The target is a DUF4248 domain-containing protein from Prevotellaceae: MENVNRMYSKTELGLLYFPDATDKDTARRHIMVWIKRCKPLWRELEGMGYDANTKYLPPKMVNAIFEYLGEPGC

The starting antibody Fv, with heavy (HC) and light (LC) chains each numbered sequentially: VH: EVQLVQSGAEVKKPGSSVKVSCKASGGTFSNHGYSWVRQAPGQGLEWMGVILPLLDLANYAQKFQGRVTITADESTSTAYMELSSLRSEDTAVYYCARSIGPLYYAFALAYWGQGTLVTVSS VL: NFMLTQPHSVSESPGKTVTISCTRSSGNIENYGVQWYQQRPGSAPTTVIYDNNKRLSGVPDRFSGSIDSSSNSASLTISGLKTEDEADYYCQSGDTFKLIAVFGGGTKLTVL

The two are predicted to dock like this:
């Protein structure tokens, strides 16, 4: 996959990284734990406008996540 | 050019500890996972644990939980593995290995150190 | 935890094709990718395949990897065997959710 051209939900990202998670909420929570532990990524997302109400991530945020945590399938 | 250079061979007595170093050169140290894998004489590869410096996180195989500590020093680009309460069955070659990436590919080991022989003898 | 099972040894003649299997005991083998490592006697392992079927840079294209979900297994296929391919081969898979990795028991490839 090259540059992302659509939004992803946090749940979609969680399932992409953790396809064997027991449920969607677990997958979502788990990826958010890793995103927040990755301090430089977390600072970039906050600088791009991420907040607690963010449900869908625009392409620029998704590209940052893939750059820092590794893009599945690449 | 990526290189992982490990510290030299060690001879240890039962009950003691050993600390093996793995100095990485090339690339950005913290963007990778560093696994430790051992191989007893005539045996296969056995994963011991990993450090993910970017995430400030280490995890260990259940077999070694409580005896192994894996750390990293970003300022020197060096990962360390310390194994305590050594027994004769801990005699093995200990390898460090660097992953392709920090999370998704944390267990796709791309580069390997030369190995460090640790001999535990009475 | 899961186990990865490999045949203890395989052999084949130069120029022929060999396949080494790697069967996962529990969980879906597709979920976290399978790696393959080559280890020649007296040497450190080197990486051949990562993420099921991707060759590490510099690995000849006669090395290929595949997954079979119905048997929950992975395979390393080496075509055009050369005597230099004689080595031990290990499969390995991880679990990024639990942050663990598991190696198969290894397969000794003899090229006669």
């Amino acid at each position: 996959m090259e540059n992302v051209n659509r939004m992803y939900s946090k749940t979609e990202l969680g399932l992409l990284y953790f396809p064997d998670a027991t449920d969607k909420d677990t997958a979502r929570r788990h990826i958010m734990v890793w995103i927040k532990r990755c301090k430089p990524l977390w600072r970039e997302l906050e600088g791009m406008g991420y907040d607690a109400n963010t449900k869908y991530l625009p392409p620029k945020m998704v590209n940052a996540i893939f750059e820092y945590l590794g893009e599945p399938g690449c | 050019e990526v290189q992982l250079v490990q510290s030299g061979a060690e001879v240890k007595k039962p009950g003691s500890s050993v600390k093996v170093s793995c100095k990485a050169s090339g690339g950005t140290f913290s963007n990778h996972g560093y696994s430790w894998v051992r191989q007893a004489p005539g045996q296969g590869l056995e994963w011991m644990g990993v450090i993910l410096p970017l995430l400030d996180l280490a995890n260990y195989a259940q077999k070694f939980q409580g005896r192994v500590t894996i750390t990293a020093d970003e300022s020197t680009s060096t990962a360390y593995m310390e194994l305590s309460s050594l027994r004769s069955e801990d005699t093995a070659v200990y390898y460090c290995a660097r992953s392709i990436g920090p999370l998704y590919y944390a267990f796709a080991l791309a580069y390997w150190g030369q190995g460090t022989l640790v001999t535990v003898s009475s | 935890n899961f186990m990865l099972t490999q045949p203890h040894s395989v052999s084949e003649s130069p120029g022929k094709t060999v396949t080494i299997s790697c069967t996962r005991s529990s969980g879906n083998i597709e979920n976290y990718g399978v790696q393959w490592y080559q280890q020649r006697p007296g040497s450190a392992p080197t990486t051949v395949i990562y993420d099921n079927n991707k060759r590490l840079s510099g690995v000849p294209d006669r090395f290929s990897g595949s997954i079979d979900s119905s048997s929950n297994s992975a395979s390393l296929t080496i075509s055009g065997l050369k005597t230099e391919d004689e080595a031990d081969y290990y499969c390995q898979s991880g679990d990024t959710f639990k942050l663990i990795a598991v190696f198969g028991g290894g397969t000794k490839l003899t090229v006669l």

All structures and outcomes here are computed predictions, not measurements.

LC Y32→F, placed in CDR-L1 of the starting design, leaves predicted binding about where it was. Removing the hydroxyl removes a hydrogen bond to target D20, although the ring still rests against that residue. The bond appears dispensable, and the starting design is kept.

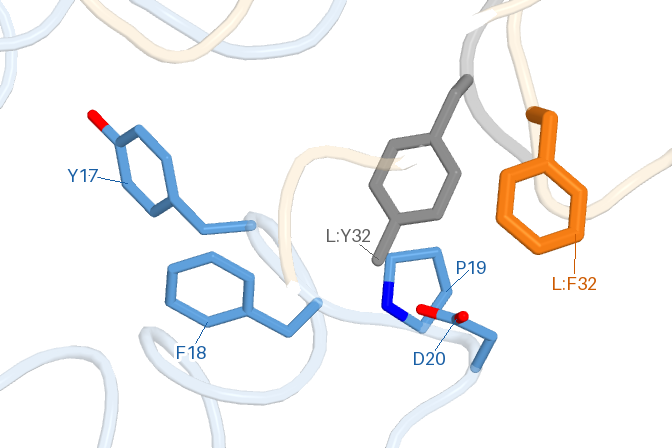
LC Y32→F near target P19 and D20, with the old side chain gray, the new one orange and target residues blue. The close-ups each come from a single predicted structure, whose polar contacts are dashed; the description keeps to bonds found in a majority of the models.

Following LC T96→L in CDR-L3, predicted binding is greatly enhanced. Threonine only grazes target Y17 and F18, whereas leucine packs against target F18 and W34, aromatic residues that probably prefer a wholly nonpolar neighbor. Contacts also shift elsewhere, including a new backbone hydrogen bond between HC L103 and target L69. This replacement is carried forward.

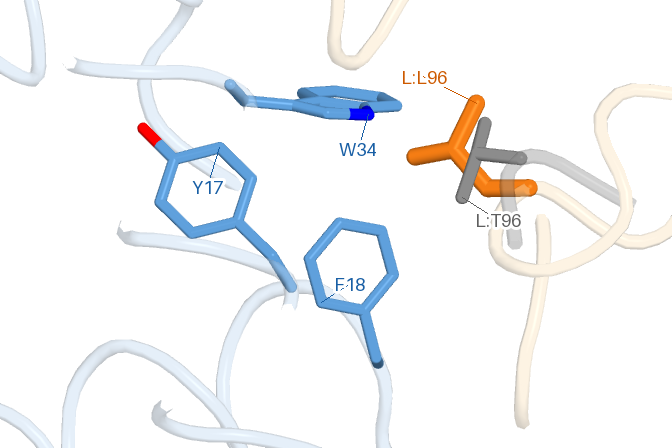
LC T96→L beside target Y17, F18 and W34.

Consider LC N31→M in CDR-L1. Relative to the best design so far, modelled affinity is essentially unchanged. Methionine keeps asparagine's contact with target P19 and also reaches D20, but a nonpolar side chain presumably offers an aspartate little. Asparagine stays.

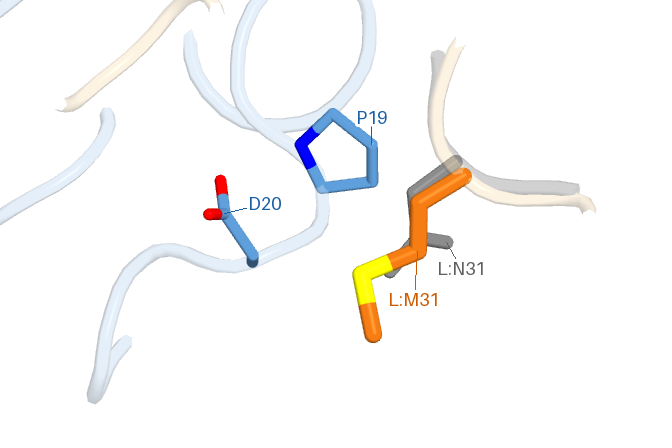
LC N31→M beside target P19 and D20.

HC Y104→L, in CDR-H3, shifts predicted binding unfavorably. Leucine preserves the packing against target Y17, G70 and P72 and the backbone hydrogen bond with target L69. However, neighboring HC Y105 stops packing against target G70 and E71, so the original ring may help position the loop. Tyrosine is retained.

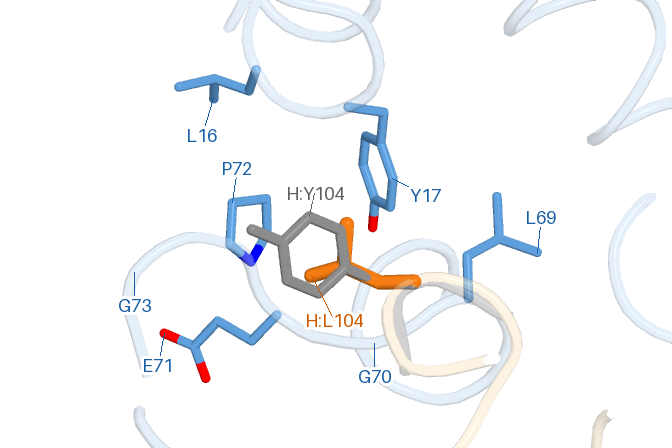
HC Y104→L with target Y17, L69, G70 and P72.

After HC Y105→H, one position along, computed binding is about the same. Tyrosine lies against target G70 and E71 and hydrogen-bonds to the backbone of E71 and C74, while histidine hardly reaches them. A new hydrogen bond between LC N31 and target D20 may compensate, or the lost contacts may matter little. The variant is set aside.

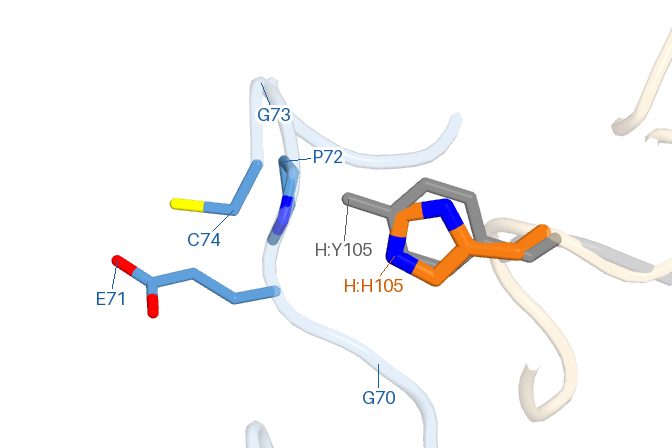
HC Y105→H near target G70, E71 and C74.

Take HC P102→V, also in CDR-H3. Against the best design so far, predicted affinity is sharply lowered. Proline nestles against target Y68, L69 and G70; valine merely brushes Y68, and HC L103 loses its backbone hydrogen bond to target L69. Proline's ring restricts the backbone, which probably holds the loop in a shape that fits here. Proline stays.

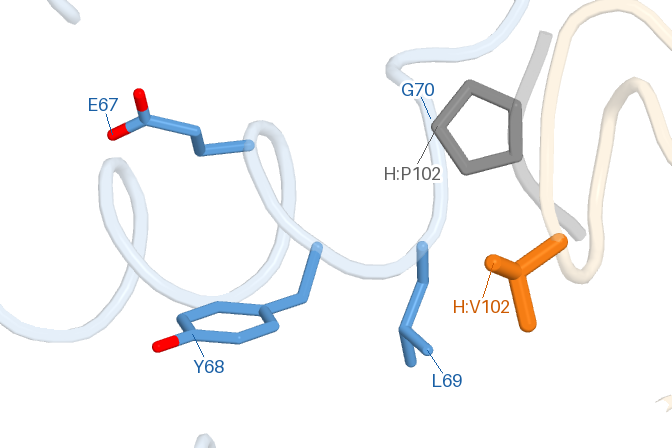
HC P102→V with target Y68, L69 and G70.

LC F97→W, in CDR-L3, moves modelled binding in an unfavorable direction. Both rings contact target F18, T26 and H30, but tryptophan loses the contact with A21 and the backbone hydrogen bond to H30. The bond between HC L103 and target L69 also disappears. The bulkier ring may disturb how the binder sits, and phenylalanine is kept.

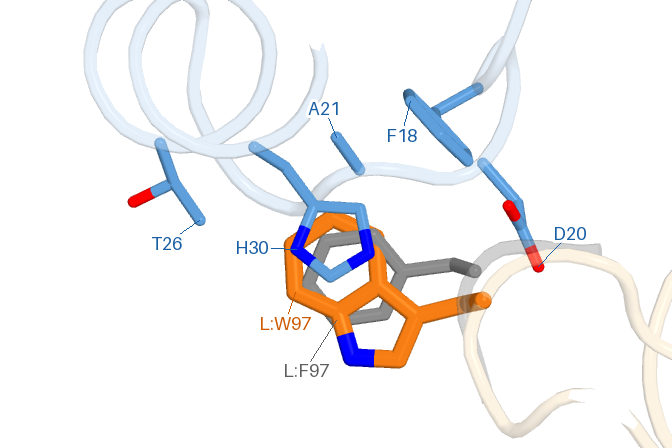
LC F97→W among target F18, A21, T26 and H30.

Following HC L103→P in CDR-H3, predicted binding is enhanced. Proline keeps leucine's packing against target W34 and L69, although the backbone hydrogen bond with L69 is lost, and HC L54 gains a contact with target Y68. A second consecutive proline may stiffen the loop enough to outweigh the missing bond. This replacement joins LC L96 in the best design so far.

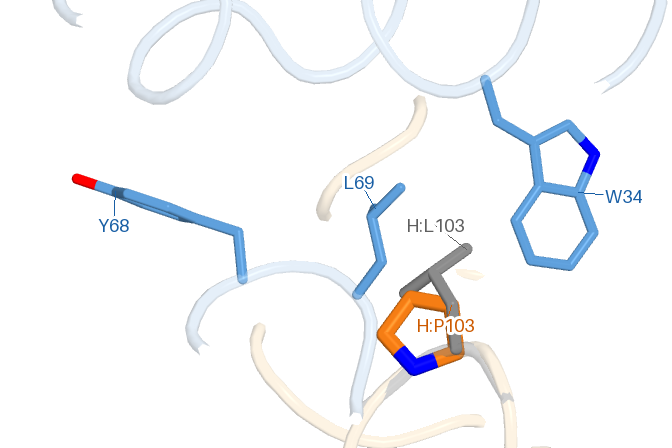
HC L103→P beside target W34, Y68 and L69.

Consider HC L57→V in CDR-H2. Expected affinity is neither clearly raised nor lowered. Leucine only skims target W34 and R37, and valine skims R37 alone, so there seems to be little packing to lose. Leucine remains.

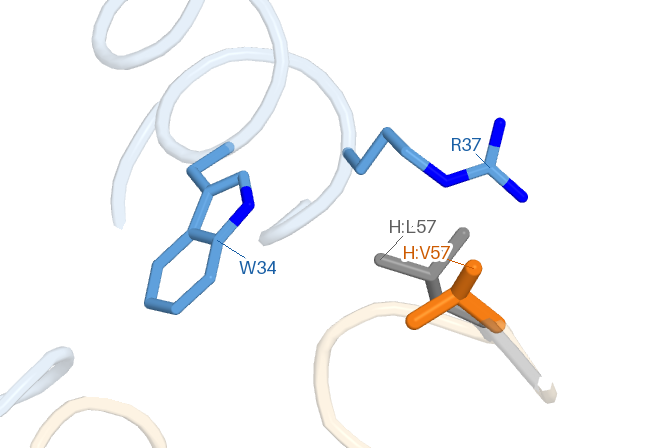
HC L57→V near target W34 and R37.

LC F97→E, placed in the best design so far, leaves predicted binding roughly level. Glutamate still contacts target A21 and H30 but gives up F18, T26 and the backbone hydrogen bond to H30, while LC N31 gains a hydrogen bond to target D20. These contacts do not readily explain the tolerance; given the tryptophan result, excess bulk may matter more than losing the ring. Phenylalanine stays.

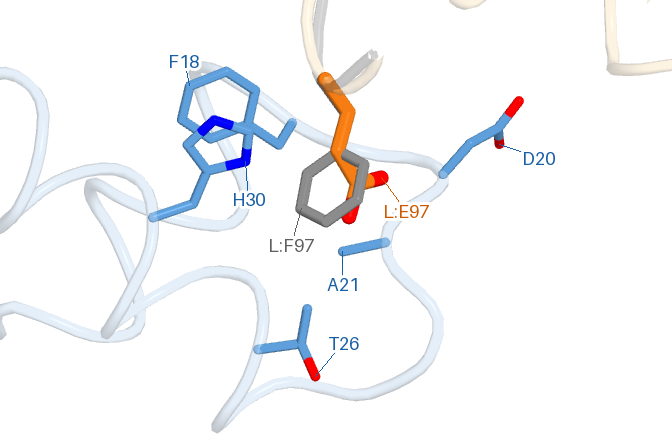
LC F97→E among target F18, A21, T26 and H30.

With LC Y32→N, computed binding is practically unaltered. Asparagine hydrogen-bonds to target D20 as tyrosine does, without packing against it. LC N31 and LC D95 pick up contacts with that aspartate, perhaps filling in for the ring. The replacement is not adopted.

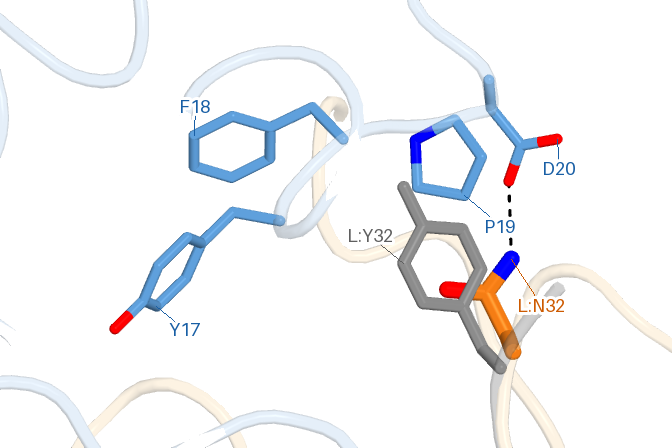
LC Y32→N near target P19 and D20.

Now take LC L96→V. Modelled affinity is comparable to that of the best design so far. Valine, like leucine, packs against target F18 and W34. Because valine is about the size of the original threonine, this suggests that nonpolar character counts for more than length here. Leucine is retained.

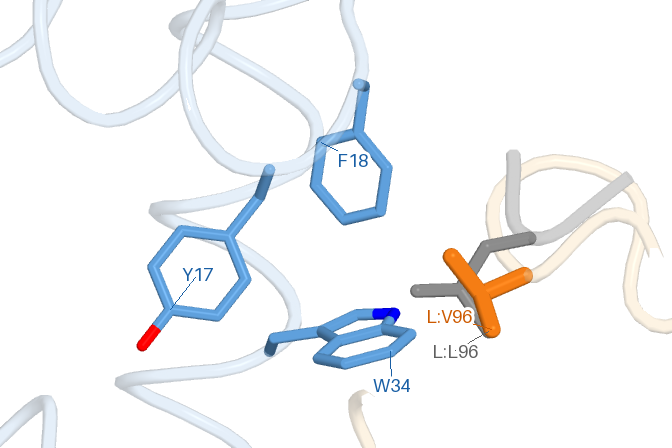
LC L96→V beside target Y17, F18 and W34.

HC Y104→V shifts predicted binding unfavorably. Valine keeps the backbone hydrogen bond with target L69 and the packing against Y17 and G70, but trades P72 for L69 and E71. As with leucine at this position, HC Y105 loses its packing against target G70 and E71, and here its hydrogen bond to E71 too. Aliphatic side chains seem to support this loop less well, so tyrosine stays.

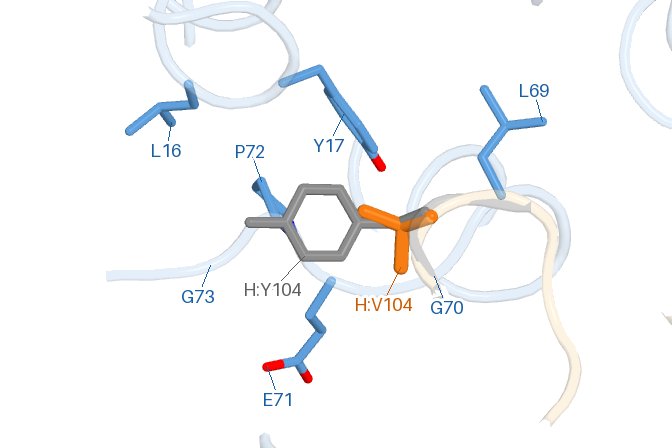
HC Y104→V with target Y17, L69, G70, E71 and P72.

Following HC L55→M in CDR-H2, expected binding is largely unaltered. Methionine reproduces leucine's packing against target W34, R37 and C38 and its backbone hydrogen bond to R37, though HC L54 loses touch with target Y68. Either hydrophobic side chain appears to suit this patch, and leucine is kept.

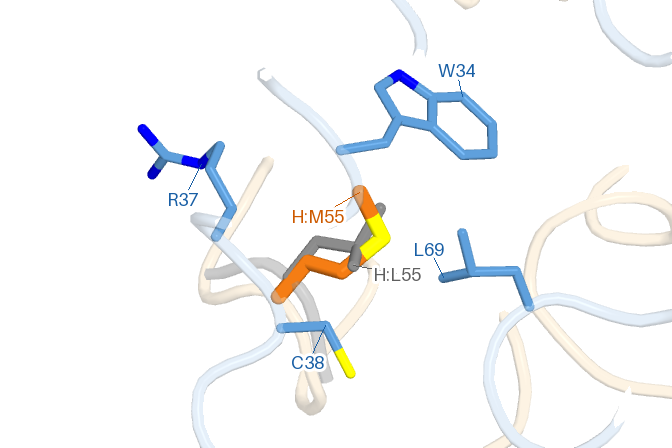
HC L55→M beside target W34, R37 and C38.

Consider HC Y104→F. Relative to the best design so far, predicted affinity holds about steady. Phenylalanine retains the contacts with target Y17, G70 and P72 and the backbone bond with L69, and HC Y105 keeps its own contacts. Read alongside leucine and valine, this points to the ring, rather than the hydroxyl, as the useful feature. Tyrosine remains.

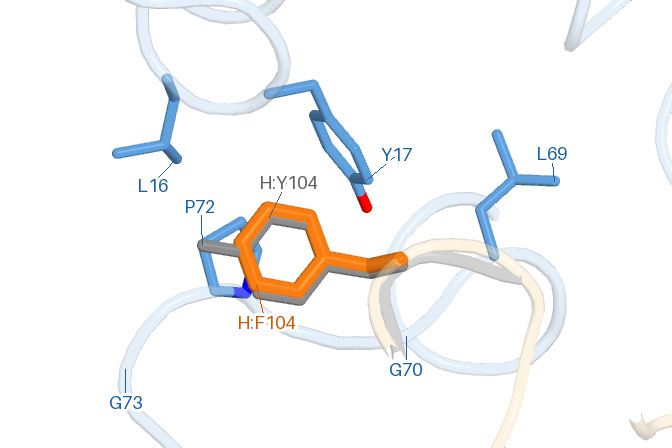
HC Y104→F with target Y17, L69, G70 and P72.

LC Y32→A leaves computed binding about where it was. Alanine loses tyrosine's hold on target D20 and makes no consistent contact of its own. LC N31 now packs against and hydrogen-bonds to that aspartate, which may cover the loss. The variant is set aside.

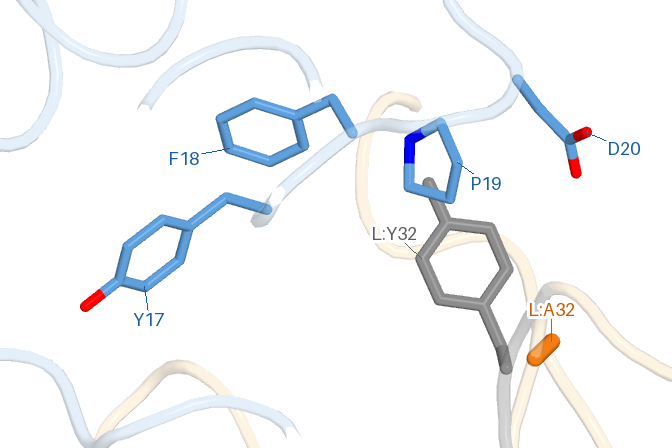
LC Y32→A near target P19 and D20.

After LC Y32→I, predicted binding is much the same. Isoleucine cannot replace tyrosine's hydrogen bond and scarcely reaches target D20, but LC N31 again supplies a bond. A branched hydrophobic side chain apparently adds nothing here, and it is not kept.

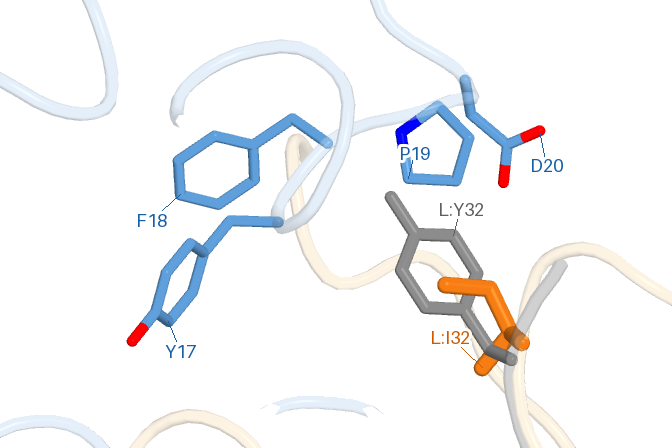
LC Y32→I near target P19 and D20.

Take LC Y32→S. Modelled affinity is neither appreciably raised nor lowered. Serine is polar but much shorter than tyrosine and only grazes target D20, leaving the packing and hydrogen bonding to LC N31. Tyrosine stays, though the position seems broadly tolerant.

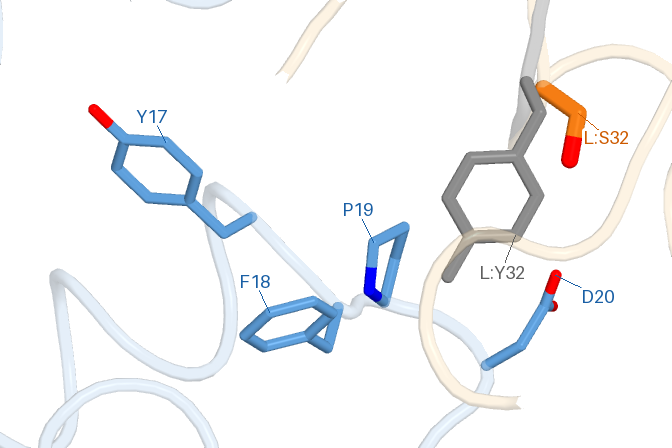
LC Y32→S near target P19 and D20.

The best design overall carries LC T96→L and HC L103→P, and is predicted to bind far better than the start: VH: EVQLVQSGAEVKKPGSSVKVSCKASGGTFSNHGYSWVRQAPGQGLEWMGVILPLLDLANYAQKFQGRVTITADESTSTAYMELSSLRSEDTAVYYCARSIGPPYYAFALAYWGQGTLVTVSS VL: NFMLTQPHSVSESPGKTVTISCTRSSGNIENYGVQWYQQRPGSAPTTVIYDNNKRLSGVPDRFSGSIDSSSNSASLTISGLKTEDEADYYCQSGDLFKLIAVFGGGTKLTVL

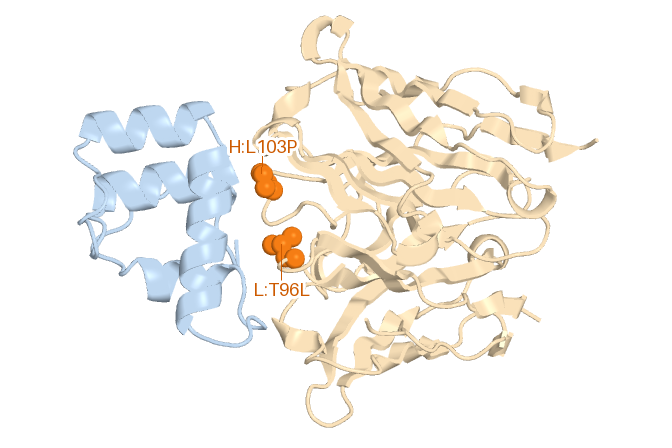
The final complex, with the target pale blue, the binder pale orange, and LC L96 and HC P103 as orange spheres.

Against this target, the predictions favor nonpolar packing around its F18, W34 and L69. That means leucine or valine at LC 96, and leucine or methionine at HC 55 against target W34, R37 and C38. In CDR-H3, they favor prolines at HC 102 and HC 103, probably for the loop shape they impose, followed by tyrosine or phenylalanine at HC 104 against target Y17, G70 and P72.

The choices predicted to cost affinity are valine at HC 102, leucine or valine at HC 104, threonine at LC 96 and tryptophan at LC 97, although glutamate is tolerated there. Replacements tried at LC 31 and LC 32, near target D20, and at HC 57 and HC 105 make little computed difference. The predictions therefore favor securing hydrophobic fit and CDR-H3 shape ahead of preserving every hydrogen bond.